# A nanobody and its variants against arsenate reductase

The starting design is a 125-residue nanobody directed at arsenate reductase, and modelling finds no reliable way to seat it on that target. All structures and effects described here come from computation, and none from experiment.

Target sequence: MTTVYGLKNCDTCKKATKWLDRFGVAYTFVDYREHTPAPDTLLEWAGKAGGFDALINKSSTTWRQLPDNKKTPGSEAEWKLLLREYPQLIRRPVVLTDDGTLSQGFSDNGFKARFAVG

Starting design: EVQLVESGGGLVQPGGSLRLSCAASGFTIRYHNMAWFRQAPGKEREGVSGIRAFDGITYYADSVKGRFTISSDNAKNTVYLQMNSLRPEDTAVYYCARLHGAPDNVLDPRYYGYWGKGTLVTVSS

Residues are numbered sequentially along each chain, not by an antibody scheme. Each round mutates the working design, the best binder so far, and is judged against it.

## Round 1: Asn33His

Binder Asn33, in CDR1, has no assignable partners while the pose is uncertain. With histidine there, the variant is expected to be a weaker binder and is set aside. Its pose is also unresolved, so contacts cannot explain why the ring does worse than the smaller amide.

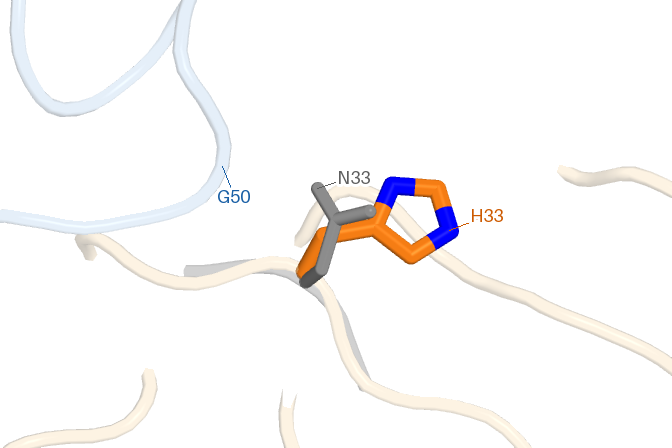
Asn33His beside target Gly50, with the old side chain in gray, the new one in orange and the target in blue. Only one of the repeated predictions is pictured each time, with dashes for its possible hydrogen bonds; only those that persist from model to model count as bonds in the text.

## Round 2: Tyr31Asp

This mutation exchanges a CDR1 aromatic, its contacts likewise unknown, for a short acid. A weaker binder is expected, and Tyr31 stays. No dependable pose emerges, though the loss of a broad packing surface is a plausible cost.

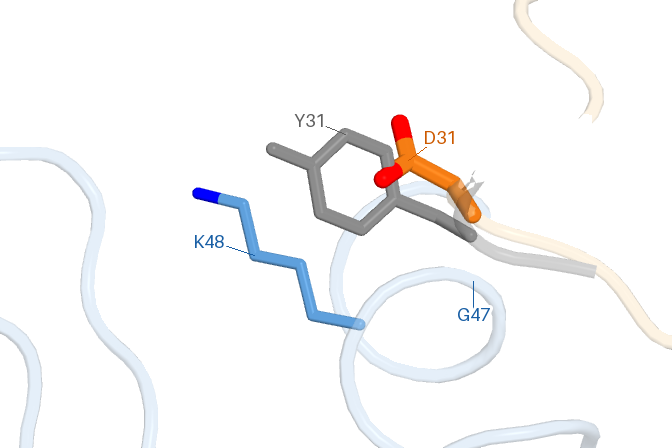
Tyr31Asp with target Gly47 and Lys48, the old binder superimposed on the new pose.

## Round 3: His32Tyr

Binder His32 lies between those two positions, also without defined partners. The tyrosine variant is expected to be a much stronger binder and becomes the working design.

The nanobody now adopts a well-defined pose, with Tyr32 resting against target Gly51. Glycine leaves its backbone exposed, and the larger ring may cover that surface better than histidine does.

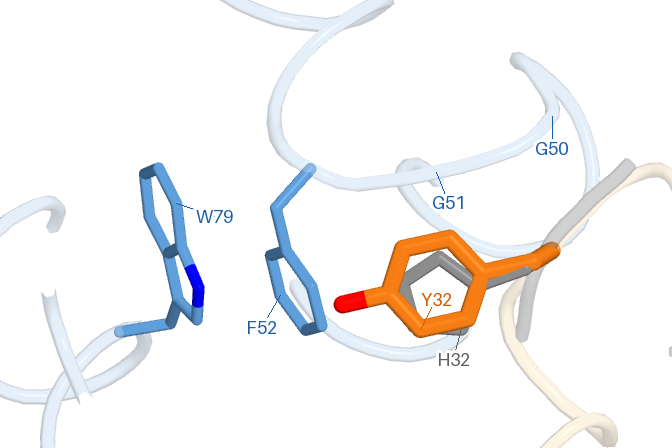
His32Tyr with target Gly50, Gly51, Phe52 and Trp79.

## Round 4: Arg52Tyr

In CDR2, Arg52 lies along target Lys48 and hydrogen-bonds to its backbone. Tyrosine here is expected to make a much weaker binder, so arginine is retained. The variant can no longer be placed reliably. A rigid ring probably cannot reproduce the way arginine bends to reach a backbone carbonyl.

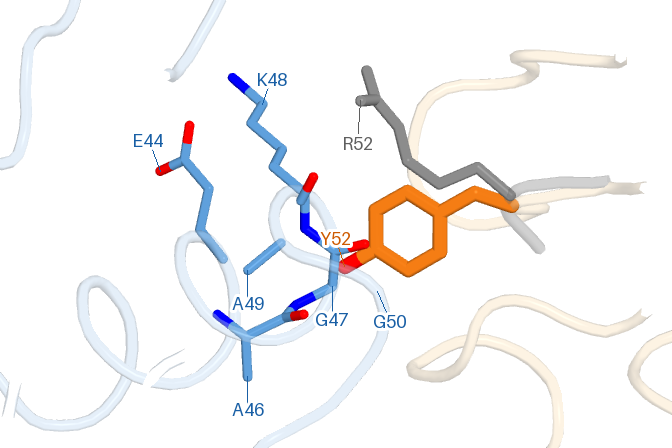
Arg52Tyr overlaid on the earlier pose, with target Glu44 and Ala46 through Gly50.

## Round 5: Thr28Leu

Thr28 of CDR1 forms a hydrogen bond with target Glu76. With leucine, the design is expected to bind about equally well, and the mutation is not adopted. Leu28 hydrogen-bonds to Glu76 through its backbone and also packs against it, which may offset the missing hydroxyl.

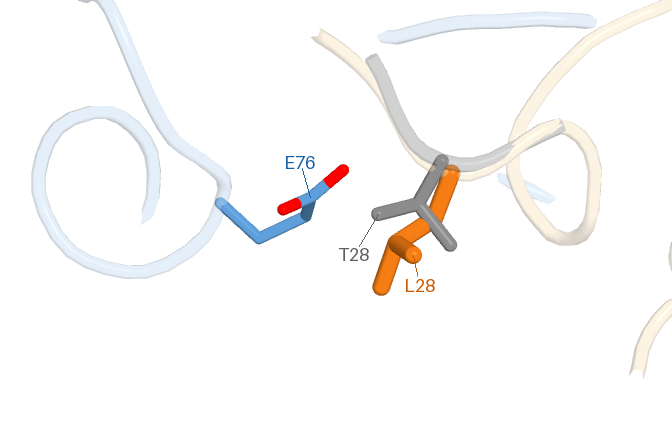
Thr28Leu beside target Glu76.

## Round 6: Ala102Leu

Ala102, in CDR3, only grazes target Ala54 and Arg91. Enlarging it to leucine is expected to give a weaker binder, and alanine stays.

Leu102 does pack against Arg91, and binder His100 gains a hydrogen bond to target Asp53. These added contacts do not explain the decline, although accommodating the bulk may cost more than they return.

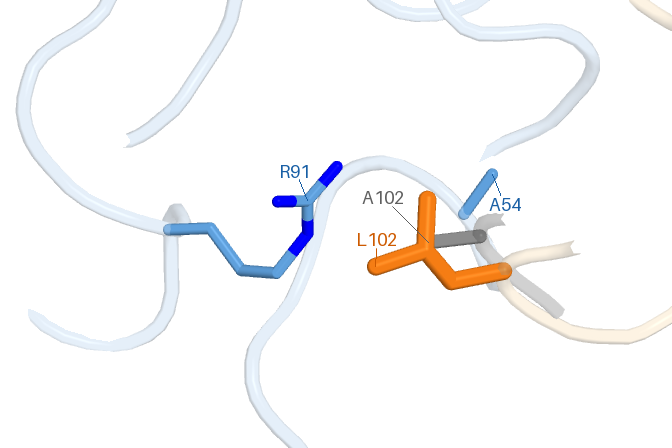
Ala102Leu with target Ala54 and Arg91.

## Round 7: Tyr32Phe

Binder Tyr32 covers target Gly51, and phenylalanine removes only its hydroxyl. The result is expected to be a far weaker binder, so tyrosine remains. The pose becomes uncertain, suggesting that a six-membered ring alone is insufficient. No hydrogen bond is identified for the hydroxyl, which leaves its role unexplained.

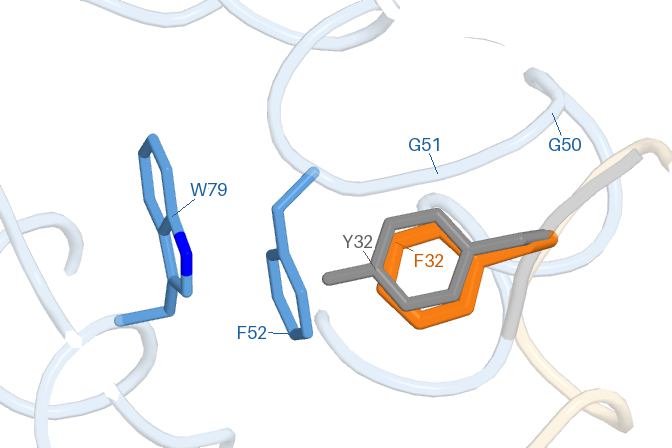
Tyr32Phe with target Gly50, Gly51, Phe52 and Trp79.

## Round 8: Tyr32Arg

Here the binder's ring on target Gly51 gives way to a long, positively charged side chain. A much weaker binder is again expected, and the working design stands. No clear pose is found. Arginine can donate hydrogen bonds, but it presumably lacks the rigid shape this site favors.

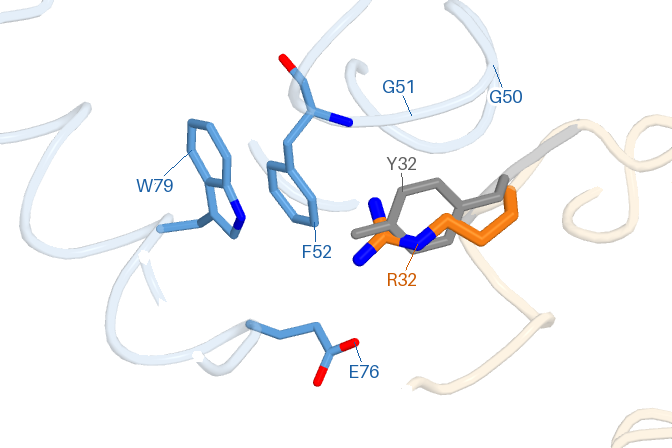
Tyr32Arg overlaid on the earlier pose, with target Gly50, Gly51, Phe52, Glu76 and Trp79.

## Round 9: Leu99Pro

Leu99 of CDR3 sits against target Gly50. The proline variant is expected to be a much weaker binder and is dropped. It has no settled position on the target. Proline shortens the nonpolar reach, removes a backbone NH and restricts the loop, any of which could be responsible.

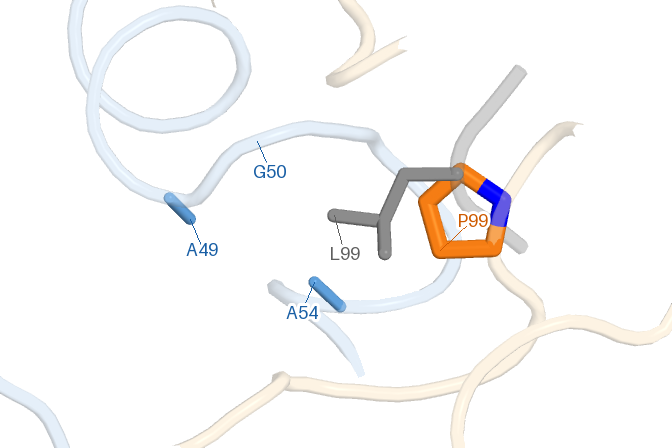
Leu99Pro with target Ala49, Gly50 and Ala54.

## Round 10: Phe54Ser

Phe54, in CDR2, spans Glu44, Gly47 and Lys48 on a target helix. Serine is expected to leave a far weaker binder, so phenylalanine is kept. The defined pose disappears. The ring likely fills the shallow hollow that glycine leaves between two long side chains, something a small polar residue cannot do.

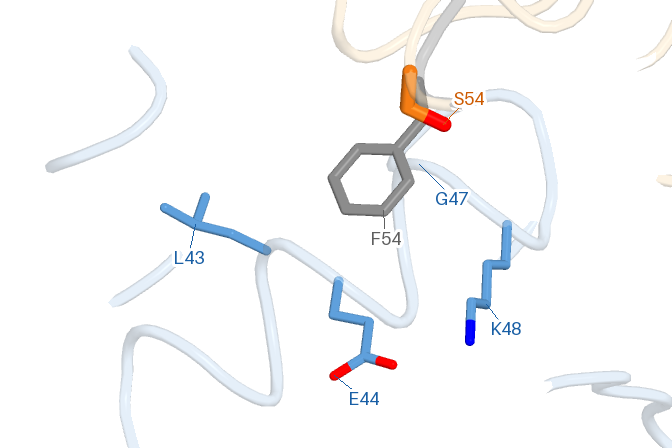
Phe54Ser overlaid on the earlier pose, with target Leu43, Glu44, Gly47 and Lys48.

## Round 11: His100Ser

His100 of CDR3 makes only glancing contact with target Asp53 and Lys58. With serine, the nanobody is expected to be a stronger binder, and His100Ser joins His32Tyr in the working design.

Ser100 brushes the same residues just as lightly, so the contacts do not account for the gain. A small polar group may be easier to accommodate beside these charges.

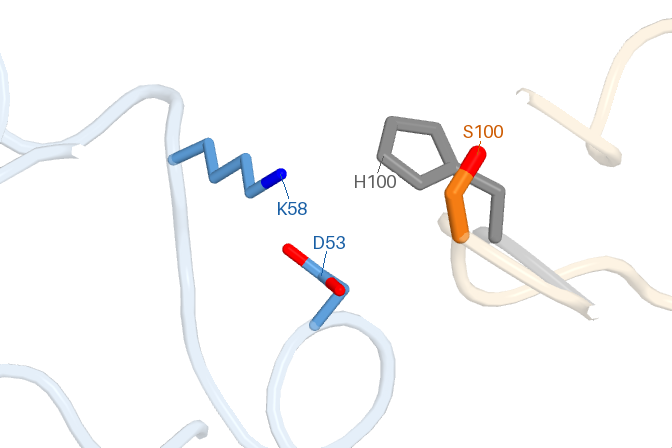
His100Ser with target Asp53 and Lys58.

## Round 12: Tyr32Thr

In the updated working design, Tyr32 rests on both Gly51 and Phe52 of the target. Threonine is expected to produce a much weaker binder and is not carried forward. The pose is once more unresolved. Threonine offers a hydroxyl without a ring, phenylalanine the reverse, so the site appears to need tyrosine's combination of the two.

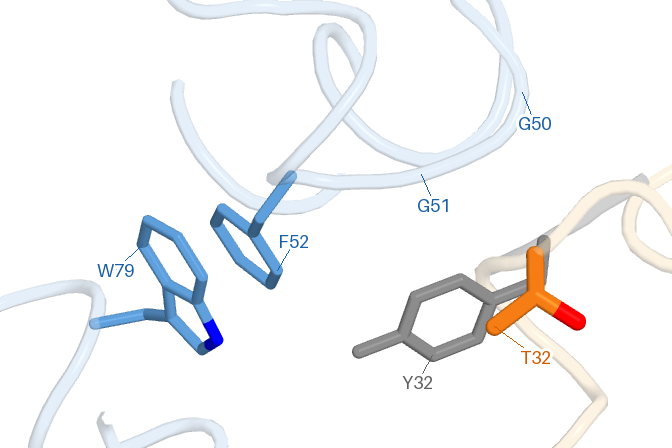
Tyr32Thr with target Gly50, Gly51, Phe52 and Trp79.

## Round 13: Asn33Asp

Binder Asn33 now lies against target Gly50, their backbones joined by a hydrogen bond. The aspartate variant, similar in shape but charged, is expected to be a weaker binder, so Asn33 stays.

Both contacts survive, and the penalty may come from partly shielding a charge from water. Together with Asn33His, this suggests a preference for a compact, neutral side chain.

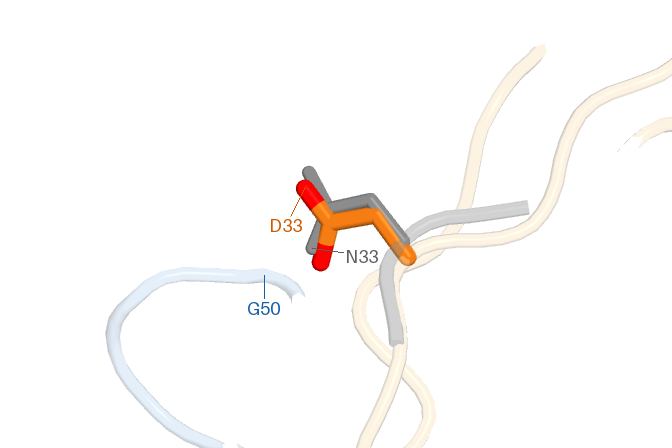
Asn33Asp beside target Gly50.

## Round 14: Arg52Lys

This mutation preserves the charge of binder Arg52, which packs along target Lys48 and bonds to its backbone. A weaker binder is expected, and arginine is kept.

Lys52 makes both contacts, but the hydrogen bond from binder Thr28 to target Glu76 is lost. Lysine seems to supply the flexible donor that tyrosine could not, while arginine's broader head may hold the nanobody in better alignment.

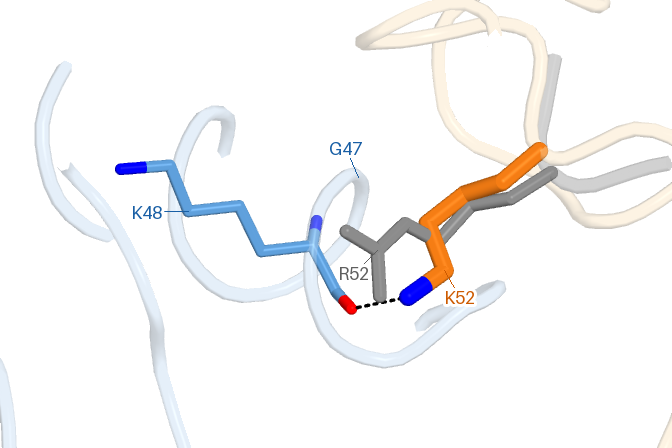
Arg52Lys with target Gly47 and Lys48.

## Round 15: Gly101Ala

Gly101 of CDR3 scarcely reaches target Asp53 and Ala54. Adding a methyl group is expected to make a stronger binder, and the mutation enters the working design. Ala101 has the same marginal contacts, so the benefit may lie within the loop, where alanine reduces backbone freedom.

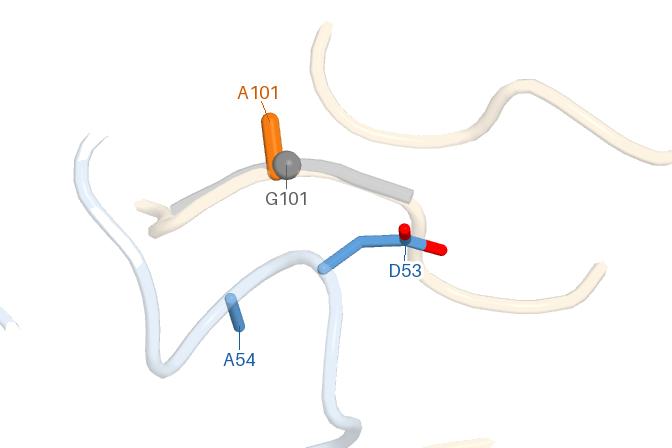
Gly101Ala with target Asp53 and Ala54.

## The resulting design: His32Tyr + His100Ser + Gly101Ala

The best design of the series carries these three mutations and is expected to be a much stronger binder than the start, with a confidently modelled interface.

Final sequence: EVQLVESGGGLVQPGGSLRLSCAASGFTIRYYNMAWFRQAPGKEREGVSGIRAFDGITYYADSVKGRFTISSDNAKNTVYLQMNSLRPEDTAVYYCARLSAAPDNVLDPRYYGYWGKGTLVTVSS

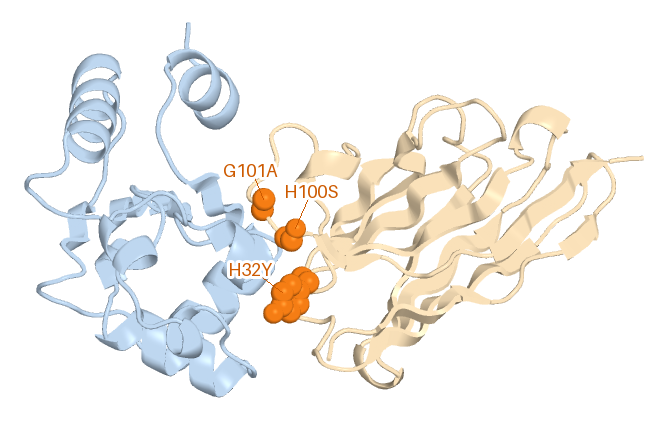
The whole complex, with the target in pale blue, the binder in pale orange and the side chains of His32Tyr + His100Ser + Gly101Ala as orange spheres.

## What this target wants from a binder

The predictions favor a binder that covers the target's Gly50–Gly51 loop and pairs with its backbone. Binder Tyr31 and Asn33 form backbone hydrogen bonds to Gly51 and Gly50 respectively, while Tyr32 and Leu99 pack over these glycines. Of the residues tried at binder position 32, only tyrosine supports a clear pose.

The flanking helices provide further anchors. Binder Phe54 lays an aromatic ring across target Glu44, Gly47 and Lys48, and binder Arg52 reaches the Lys48 backbone. Binder Tyr31 also packs against target Leu43 and Glu76, and position 28 bonds to Glu76 as either threonine or leucine. Binder Arg98 forms a salt bridge with target Asp53, though no mutation tests its importance.

Further along CDR3, the predictions favor small residues: Ser100, Ala101 and Ala102, the last now packed against target Ala54 and Arg91. They disfavor bulk at binder positions 100 and 102, aspartate at 31 or 33, histidine at 33, proline at 99, serine at 54, and either tested replacement for Arg52.